# Changes to a nanobody against bacterial acylphosphatase

Target, bacterial acylphosphatase: MKGTRWLFSGRVQGVGFRWTCAERARLLGLDGWVRNLPDGRVEVLAQGPAGLVRQLLDHMKSNPGSIHVDTVTESPEPAEPAEPGFRVRR

Starting nanobody (numbered sequentially, not by an antibody scheme): EVQLVESGGGLVQAGGSLRLSCAASGSISSIIRMGWYRQAPGKQRVVVASIYSLGATEYSNSVKGRFTISRDNAKNTVYLQMNSLKPEDTAVYYCWLLYSGVNHYWGQGTQVTVSS

Predicted starting complex, target first:
Amino acid sequence: MKGTRWLFSGRVQGVGFRWTCAERARLLGLDGWVRNLPDGRVEVLAQGPAGLVRQLLDHMKSNPGSIHVDTVTESPEPAEPAEPGFRVRR
Amino acid sequence: EVQLVESGGGLVQAGGSLRLSCAASGSISSIIRMGWYRQAPGKQRVVVASIYSLGATEYSNSVKGRFTISRDNAKNTVYLQMNSLKPEDTAVYYCWLLYSGVNHYWGQGTQVTVSS
């Protein structure tokens, strides 16, 4: 089972992005994680049905709260053992 | 507290079928996601199949087309129909349920052994 990896650029750190992302992903039942990168971007891995993964992406791109997404880079993630749940990582 | 009891495991010849059941101690109608994981000897526990509250299903590539996950909310039970079984499917199979995004529960596991 493979996942989807995103790199979000914009006003995405220090604005509640990780908590907002994790909350929505958990409501959708997706596996994965979100973390801040040292370069100011936020990295997300999401695993689940394509429609639910798209719903997570659409939610974050809608700029909830103080979040403002400028760009998103999407790539496939290599297969790895799935750990259940969605986590905020360092 | 939710308890999960798996059943339906056993010894089966390659090419055969088994149906695993997972009975939950509470209603499964409000569960966000439920699924089956398996752990072969000396290996990591990995996902086999999931069913989501909206009905979407997902399968690992190794079982797609052979296994089917389903649920019966009236019986608070989730099922895994396993067809065309292979020796590589030998593992302990665990039922897993996810409530409210962070509350999840594991069953005790049921052994499936597929002989060549």

All structures and outcomes here were computed, and none was confirmed by experiment.

## Candidate 1: L54Y and V102I

With L54Y and V102I, the binder's predicted hold on the target loosened. The changes put an aromatic ring in CDR2 and a slightly larger branched side chain in CDR3. Neither the starting design nor this candidate could be placed reliably on the target, so contacts offered no explanation. The starting design remained the parent sequence.

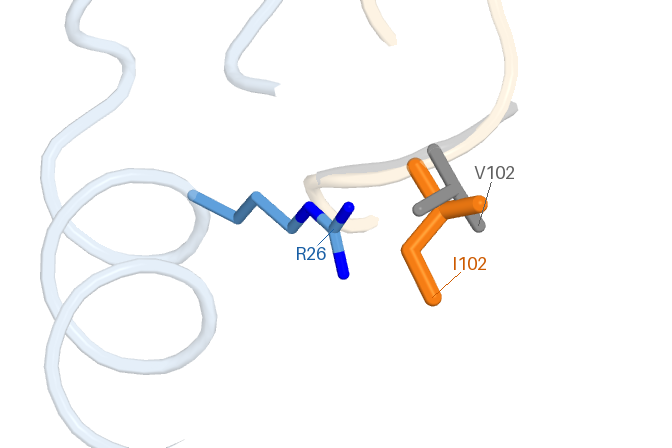
Binder change V102I near target R26, with the old side chain gray, the new one orange and the target blue. Only one of the repeated predictions is pictured each time, with dashes for its possible hydrogen bonds; only those that persist from model to model count as bonds in the text.

## Candidate 2: S50R

Per the model, S50R probably impaired recognition of the target. A small hydroxyl side chain in CDR2 became long and positively charged. The binding geometry was uncertain before and after, so no partner could be assigned to either residue, and the change was dropped.

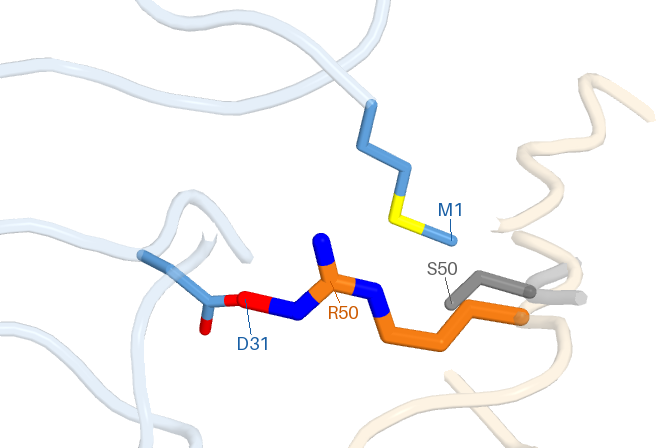
Binder change S50R with target M1 and D31.

## Candidate 3: I32K and R33Y

The binder with I32K and R33Y was predicted to bind less avidly than the parent sequence. The pair shifted a positive charge one place along CDR1 and traded an aliphatic side chain for an aromatic one. Neither sequence had a dependable pose, and the loss could not be assigned to one change. Both were discarded.

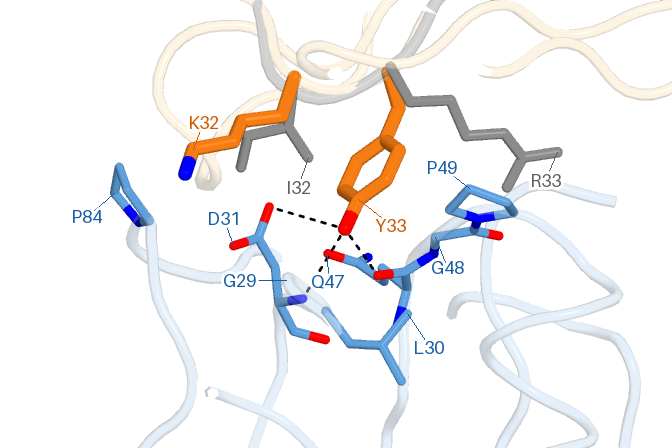
Binder changes I32K and R33Y, with the old binder laid onto the new pose, beside target G29, L30, D31, Q47, G48, P49 and P84.

## Candidate 4: L98H

Against the parent sequence, the L98H variant lost on predicted affinity. A hydrophobic leucine in CDR3 gave way to a polar imidazole ring. The interface remained unresolved, leaving the reason open, and leucine was kept.

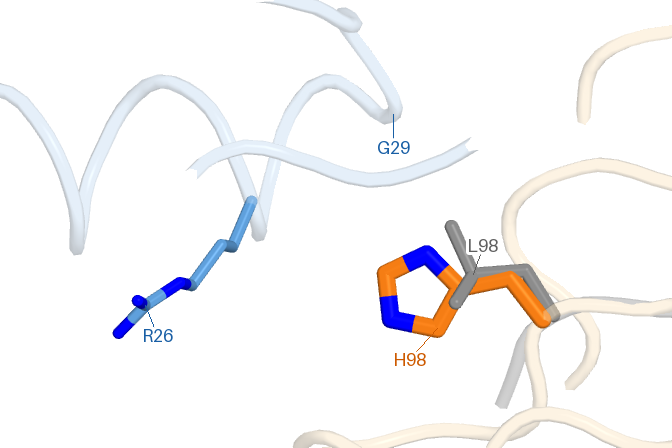
Binder change L98H with target R26 and G29.

## Candidate 5: W96F

Computed binding was about unaltered by W96F. The change kept an aromatic residue at the start of CDR3 but made it smaller and removed the indole NH. There was still no trustworthy pose to interpret, and the parent sequence stood.

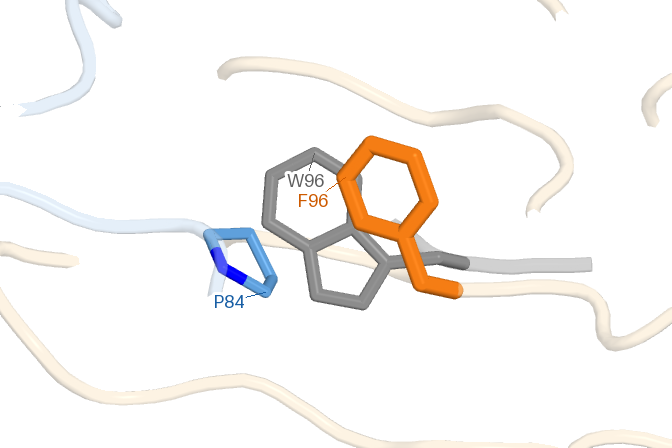
Binder change W96F beside target P84.

## Candidate 6: Y99D

Y99D in the binder was expected to raise affinity for the target. With aspartate replacing this CDR3 tyrosine, the binder took up a defined pose, in which its W96 and H104 lay against target P84 and its L98 against target G29.

Binder D99 itself made no consistent contact with the target. Its benefit was therefore probably indirect, perhaps because a small acidic residue favored a different CDR3 conformation. Y99D was carried into the parent sequence.

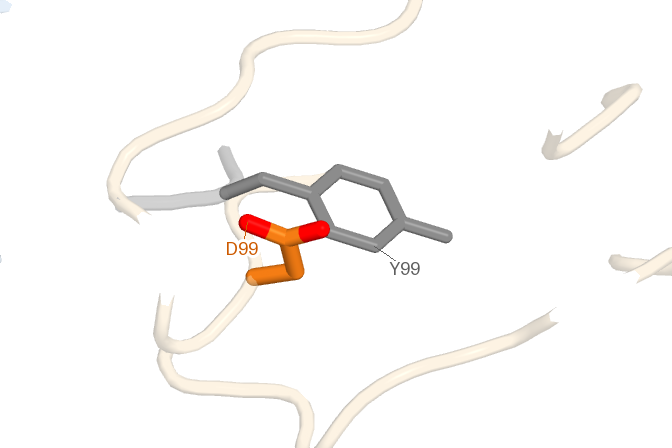
Binder change Y99D, with no target residue near enough to draw.

## Candidate 7: S50R

With S50R added to the Y99D parent sequence, the modelled hold on the target loosened sharply. Binder S50 had only grazed target M1, and with arginine there the complex no longer had a reliable pose. Losing so light a contact seemed too little to explain the drop; more likely, this version of the interface could not accommodate the longer side chain. Serine stayed.

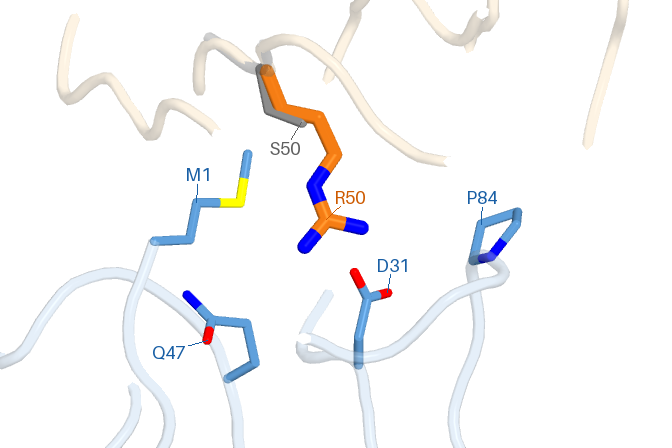
Binder change S50R, with the variant laid onto the earlier design's pose, among target M1, D31, Q47 and P84.

## Candidate 8: S29G

Per the model, S29G probably left recognition of the target intact. Neither serine nor glycine at this CDR1 position touched the target consistently, which fitted the lack of effect from removing the side chain. The change was not adopted.

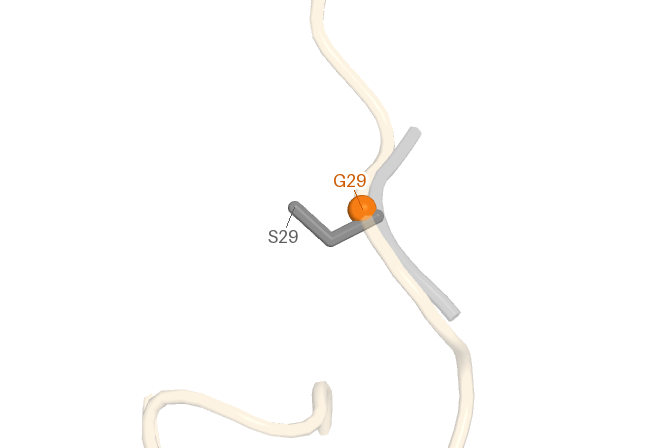
Binder change S29G, with no target residue in drawing range.

## Candidate 9: H104F

The binder with H104F was predicted to bind far less avidly than the parent sequence. H104 in CDR3 had rested against P84 in a target loop, and with phenylalanine the pose became uncertain. Phenylalanine can ordinarily pack well against proline, so the result suggested that histidine's smaller size or polar nitrogens mattered here. H104 was retained.

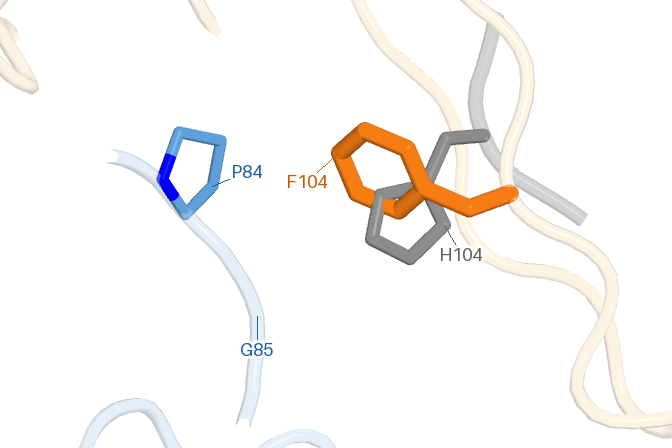
Binder change H104F beside target P84 and G85.

## Candidate 10: W96F and L98H

Against the parent sequence, the variant with W96F and L98H won on predicted affinity. In CDR3, F96 covered target P84 as tryptophan had. Binder H98 kept leucine's contact with target G29, and also leaned on R26 in a target helix and hydrogen-bonded to its backbone. Binder H104, meanwhile, lost its contact with target P84.

An imidazole can both pack and hydrogen-bond, whereas a leucine side chain can only pack, which offered a plausible reason for the gain. However, each change had been tried alone only before Y99D, and neither had helped then, so the credit could not be divided. Both joined Y99D in the parent sequence.

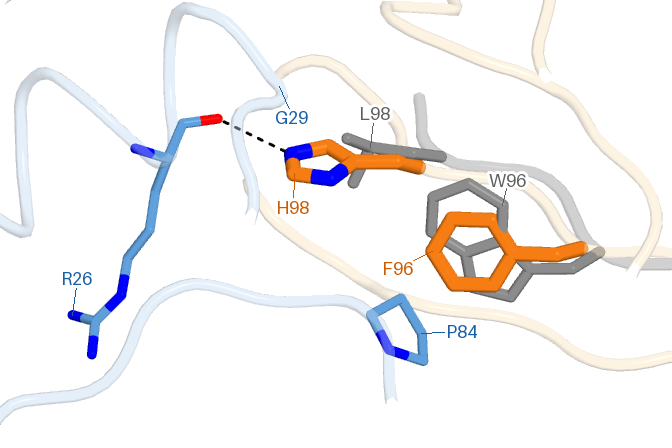
Binder changes W96F and L98H with target R26, G29 and P84.

## Candidate 11: H98E

Computed binding was far weaker with H98E. The histidine had bonded to the backbone of target R26 and lain against G29, while the glutamate variant could not be docked with confidence. An acid might seem suited to a nearby arginine, but the existing hydrogen bond was to the main chain. If that bond required a donor, a carboxylate could not have supplied one. H98 stayed.

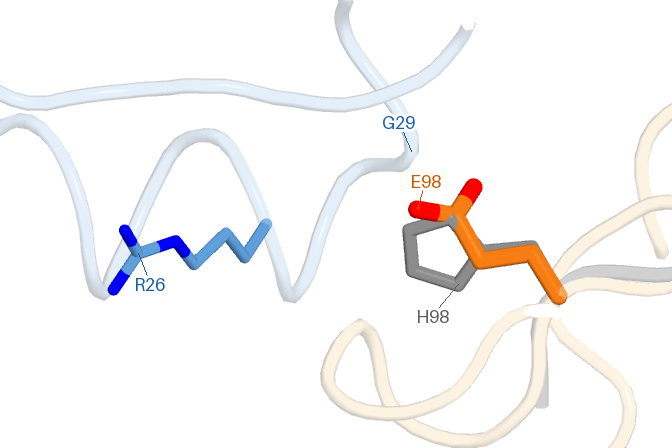
Binder change H98E near target R26 and G29.

## Candidate 12: S50R

S50R, in the binder now carrying W96F, L98H and Y99D, was expected to raise affinity greatly. Serine had no stable target contact in this parent sequence, whereas arginine reached from CDR2 to form a salt bridge with D31 on a target strand. Elsewhere, binder R33 settled against target G29, binder Y52 gained a hydrogen bond to the G29 backbone, and binder H104 returned to target P84. A hydrogen bond from binder N61 to the backbone of target M1 was lost.

The same change had been unfavorable in candidates 2 and 7. Only W96F and L98H separated this sequence from candidate 7, so the revised CDR3 probably positioned the binder in a way that let arginine pair with the acid. S50R was carried forward.

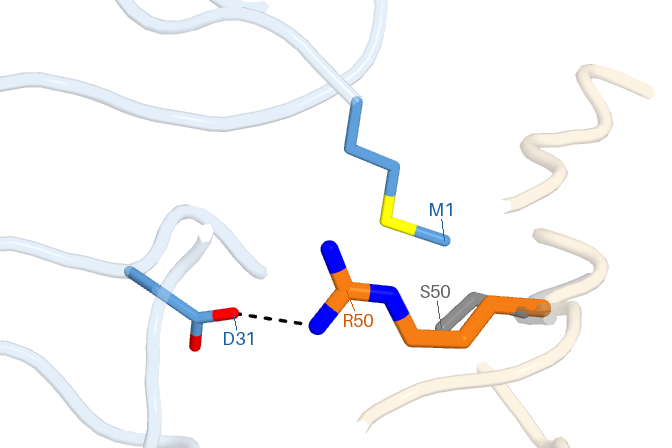
Binder change S50R alongside target M1 and D31.

## Candidate 13: R33K and H98V

With R33K and H98V, the predicted hold on the target loosened greatly. In CDR1, K33 preserved arginine's salt bridge to target D31 and its hydrogen bond to the G29 backbone, but no longer packed against G29. In CDR3, the short, nonpolar V98 kept neither of histidine's contacts with target R26 and G29. Binder Y52 also lost its backbone hydrogen bond, while binder R50 gained a hydrogen bond to target Q47.

Conserving the charge pair was thus not enough. Poorer coverage of target R26 and G29 was a likely cause, although the two changes were not separated. Neither was kept.

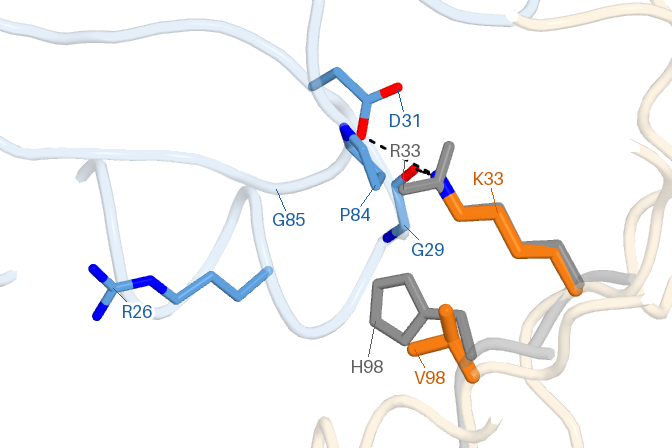
Binder changes R33K and H98V with target R26, G29, D31, P84 and G85.

## Candidate 14: N103R

Per the model, N103R probably made little difference to recognition of the target. Neither residue at this CDR3 position held a lasting target contact, so the added charge apparently found no partner. The parent sequence was left as it was.

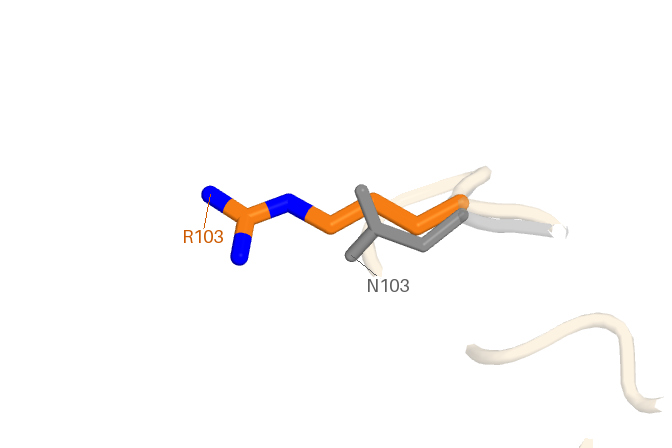
Binder change N103R, with no target residue close enough to show.

## Candidate 15: I32W and R33K

The binder with I32W and R33K was predicted to bind far less avidly than the parent sequence. In CDR1, I32 had made a hydrophobic contact with L27 in the target helix, while R33 had engaged target G29 and D31. The variant had no well-defined pose. Tryptophan may have been too bulky beside target L27, and lysine lacked arginine's flat guanidinium group, but either change or both could have been responsible. Both were dropped.

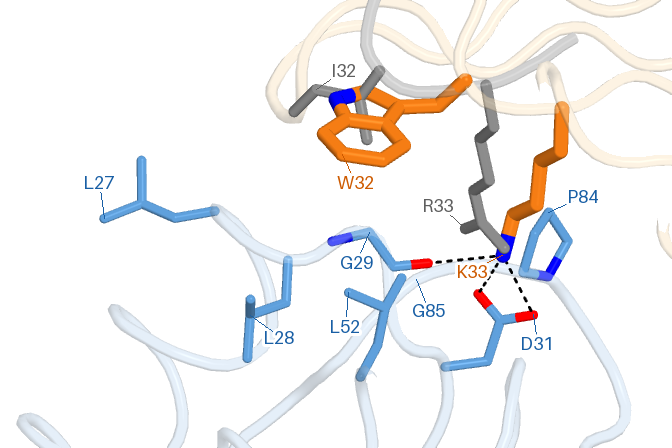
Binder changes I32W and R33K among target L27, L28, G29, D31, L52, P84 and G85.

## Candidate 16: H98M

Against the parent sequence, the H98M variant lost heavily on predicted affinity. Methionine still touched target G29 but lacked the hydrogen bond to the R26 backbone. The losses spread beyond CDR3: binder I32 left target L27, binder R33 stopped packing against target G29, and binder Y52 lost its bond to the G29 backbone.

As a single change, this suggested that hydrophobic contact alone was insufficient at binder position 98. Together with the leucine, glutamate and valine variants, it pointed to histidine's hydrogen-bonding ring helping to seat the neighboring loops once a pose was established. H98 was retained.

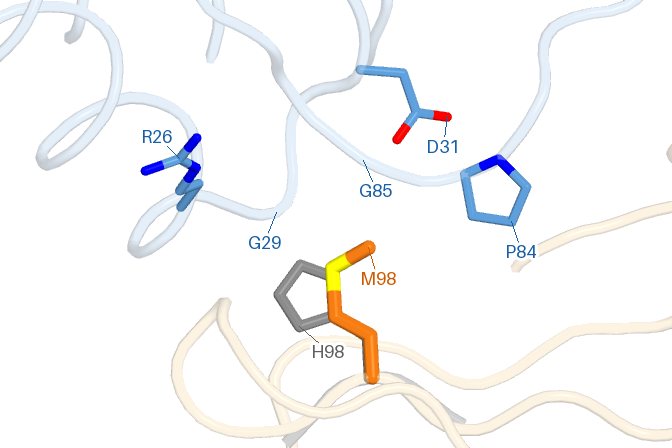
Binder change H98M with target R26, G29, D31, P84 and G85.

## The final design

Candidate 12 was the best overall. It carried S50R, W96F, L98H and Y99D, and was predicted to bind far better than the starting design, with a confidently modelled interface.

Final sequence: EVQLVESGGGLVQAGGSLRLSCAASGSISSIIRMGWYRQAPGKQRVVVARIYSLGATEYSNSVKGRFTISRDNAKNTVYLQMNSLKPEDTAVYYCFLHDSGVNHYWGQGTQVTVSS

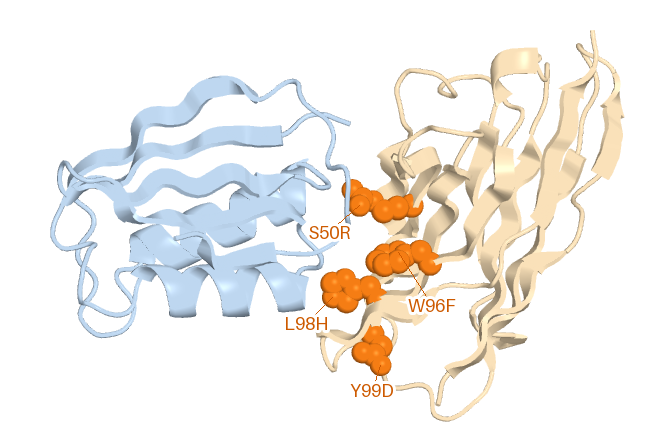
The whole final complex, with the target pale blue, the binder pale orange and the side chains that differ from the start as orange spheres.

## What this target wants from a binder

The predictions favored polar side chains matched to the target's backbone at R26 and G29 and to its acidic D31. Histidine at binder position 98 bonded to the R26 backbone, binder R33 and Y52 bonded to the G29 backbone, and arginines at binder positions 33 and 50 paired with D31. Context mattered: aspartate at binder position 99 helped without a steady contact, H98 was favored only alongside D99 and F96, and R50 only with all three present.

Around this center, the favored model relied on packing. Binder rings Y37, F96, H104 and W106 gathered on target P84, while binder I32 met target L27 and binder V102 met target R26. Binder V47, Y52, A56 and E58 covered the patch formed by target M1, G48, P49 and L52. Many of these binder positions were never varied, so their preferences remained untested.

The predictions disfavored glutamate or methionine in place of binder H98, phenylalanine at 104, and R33K paired with either H98V or I32W. The changes tried at binder positions 29 and 103 made little difference. Overall, the model favored keeping the backbone hydrogen bonds and the packing around them, and adding a positive charge opposite target D31 only when the rest of the binder could support it.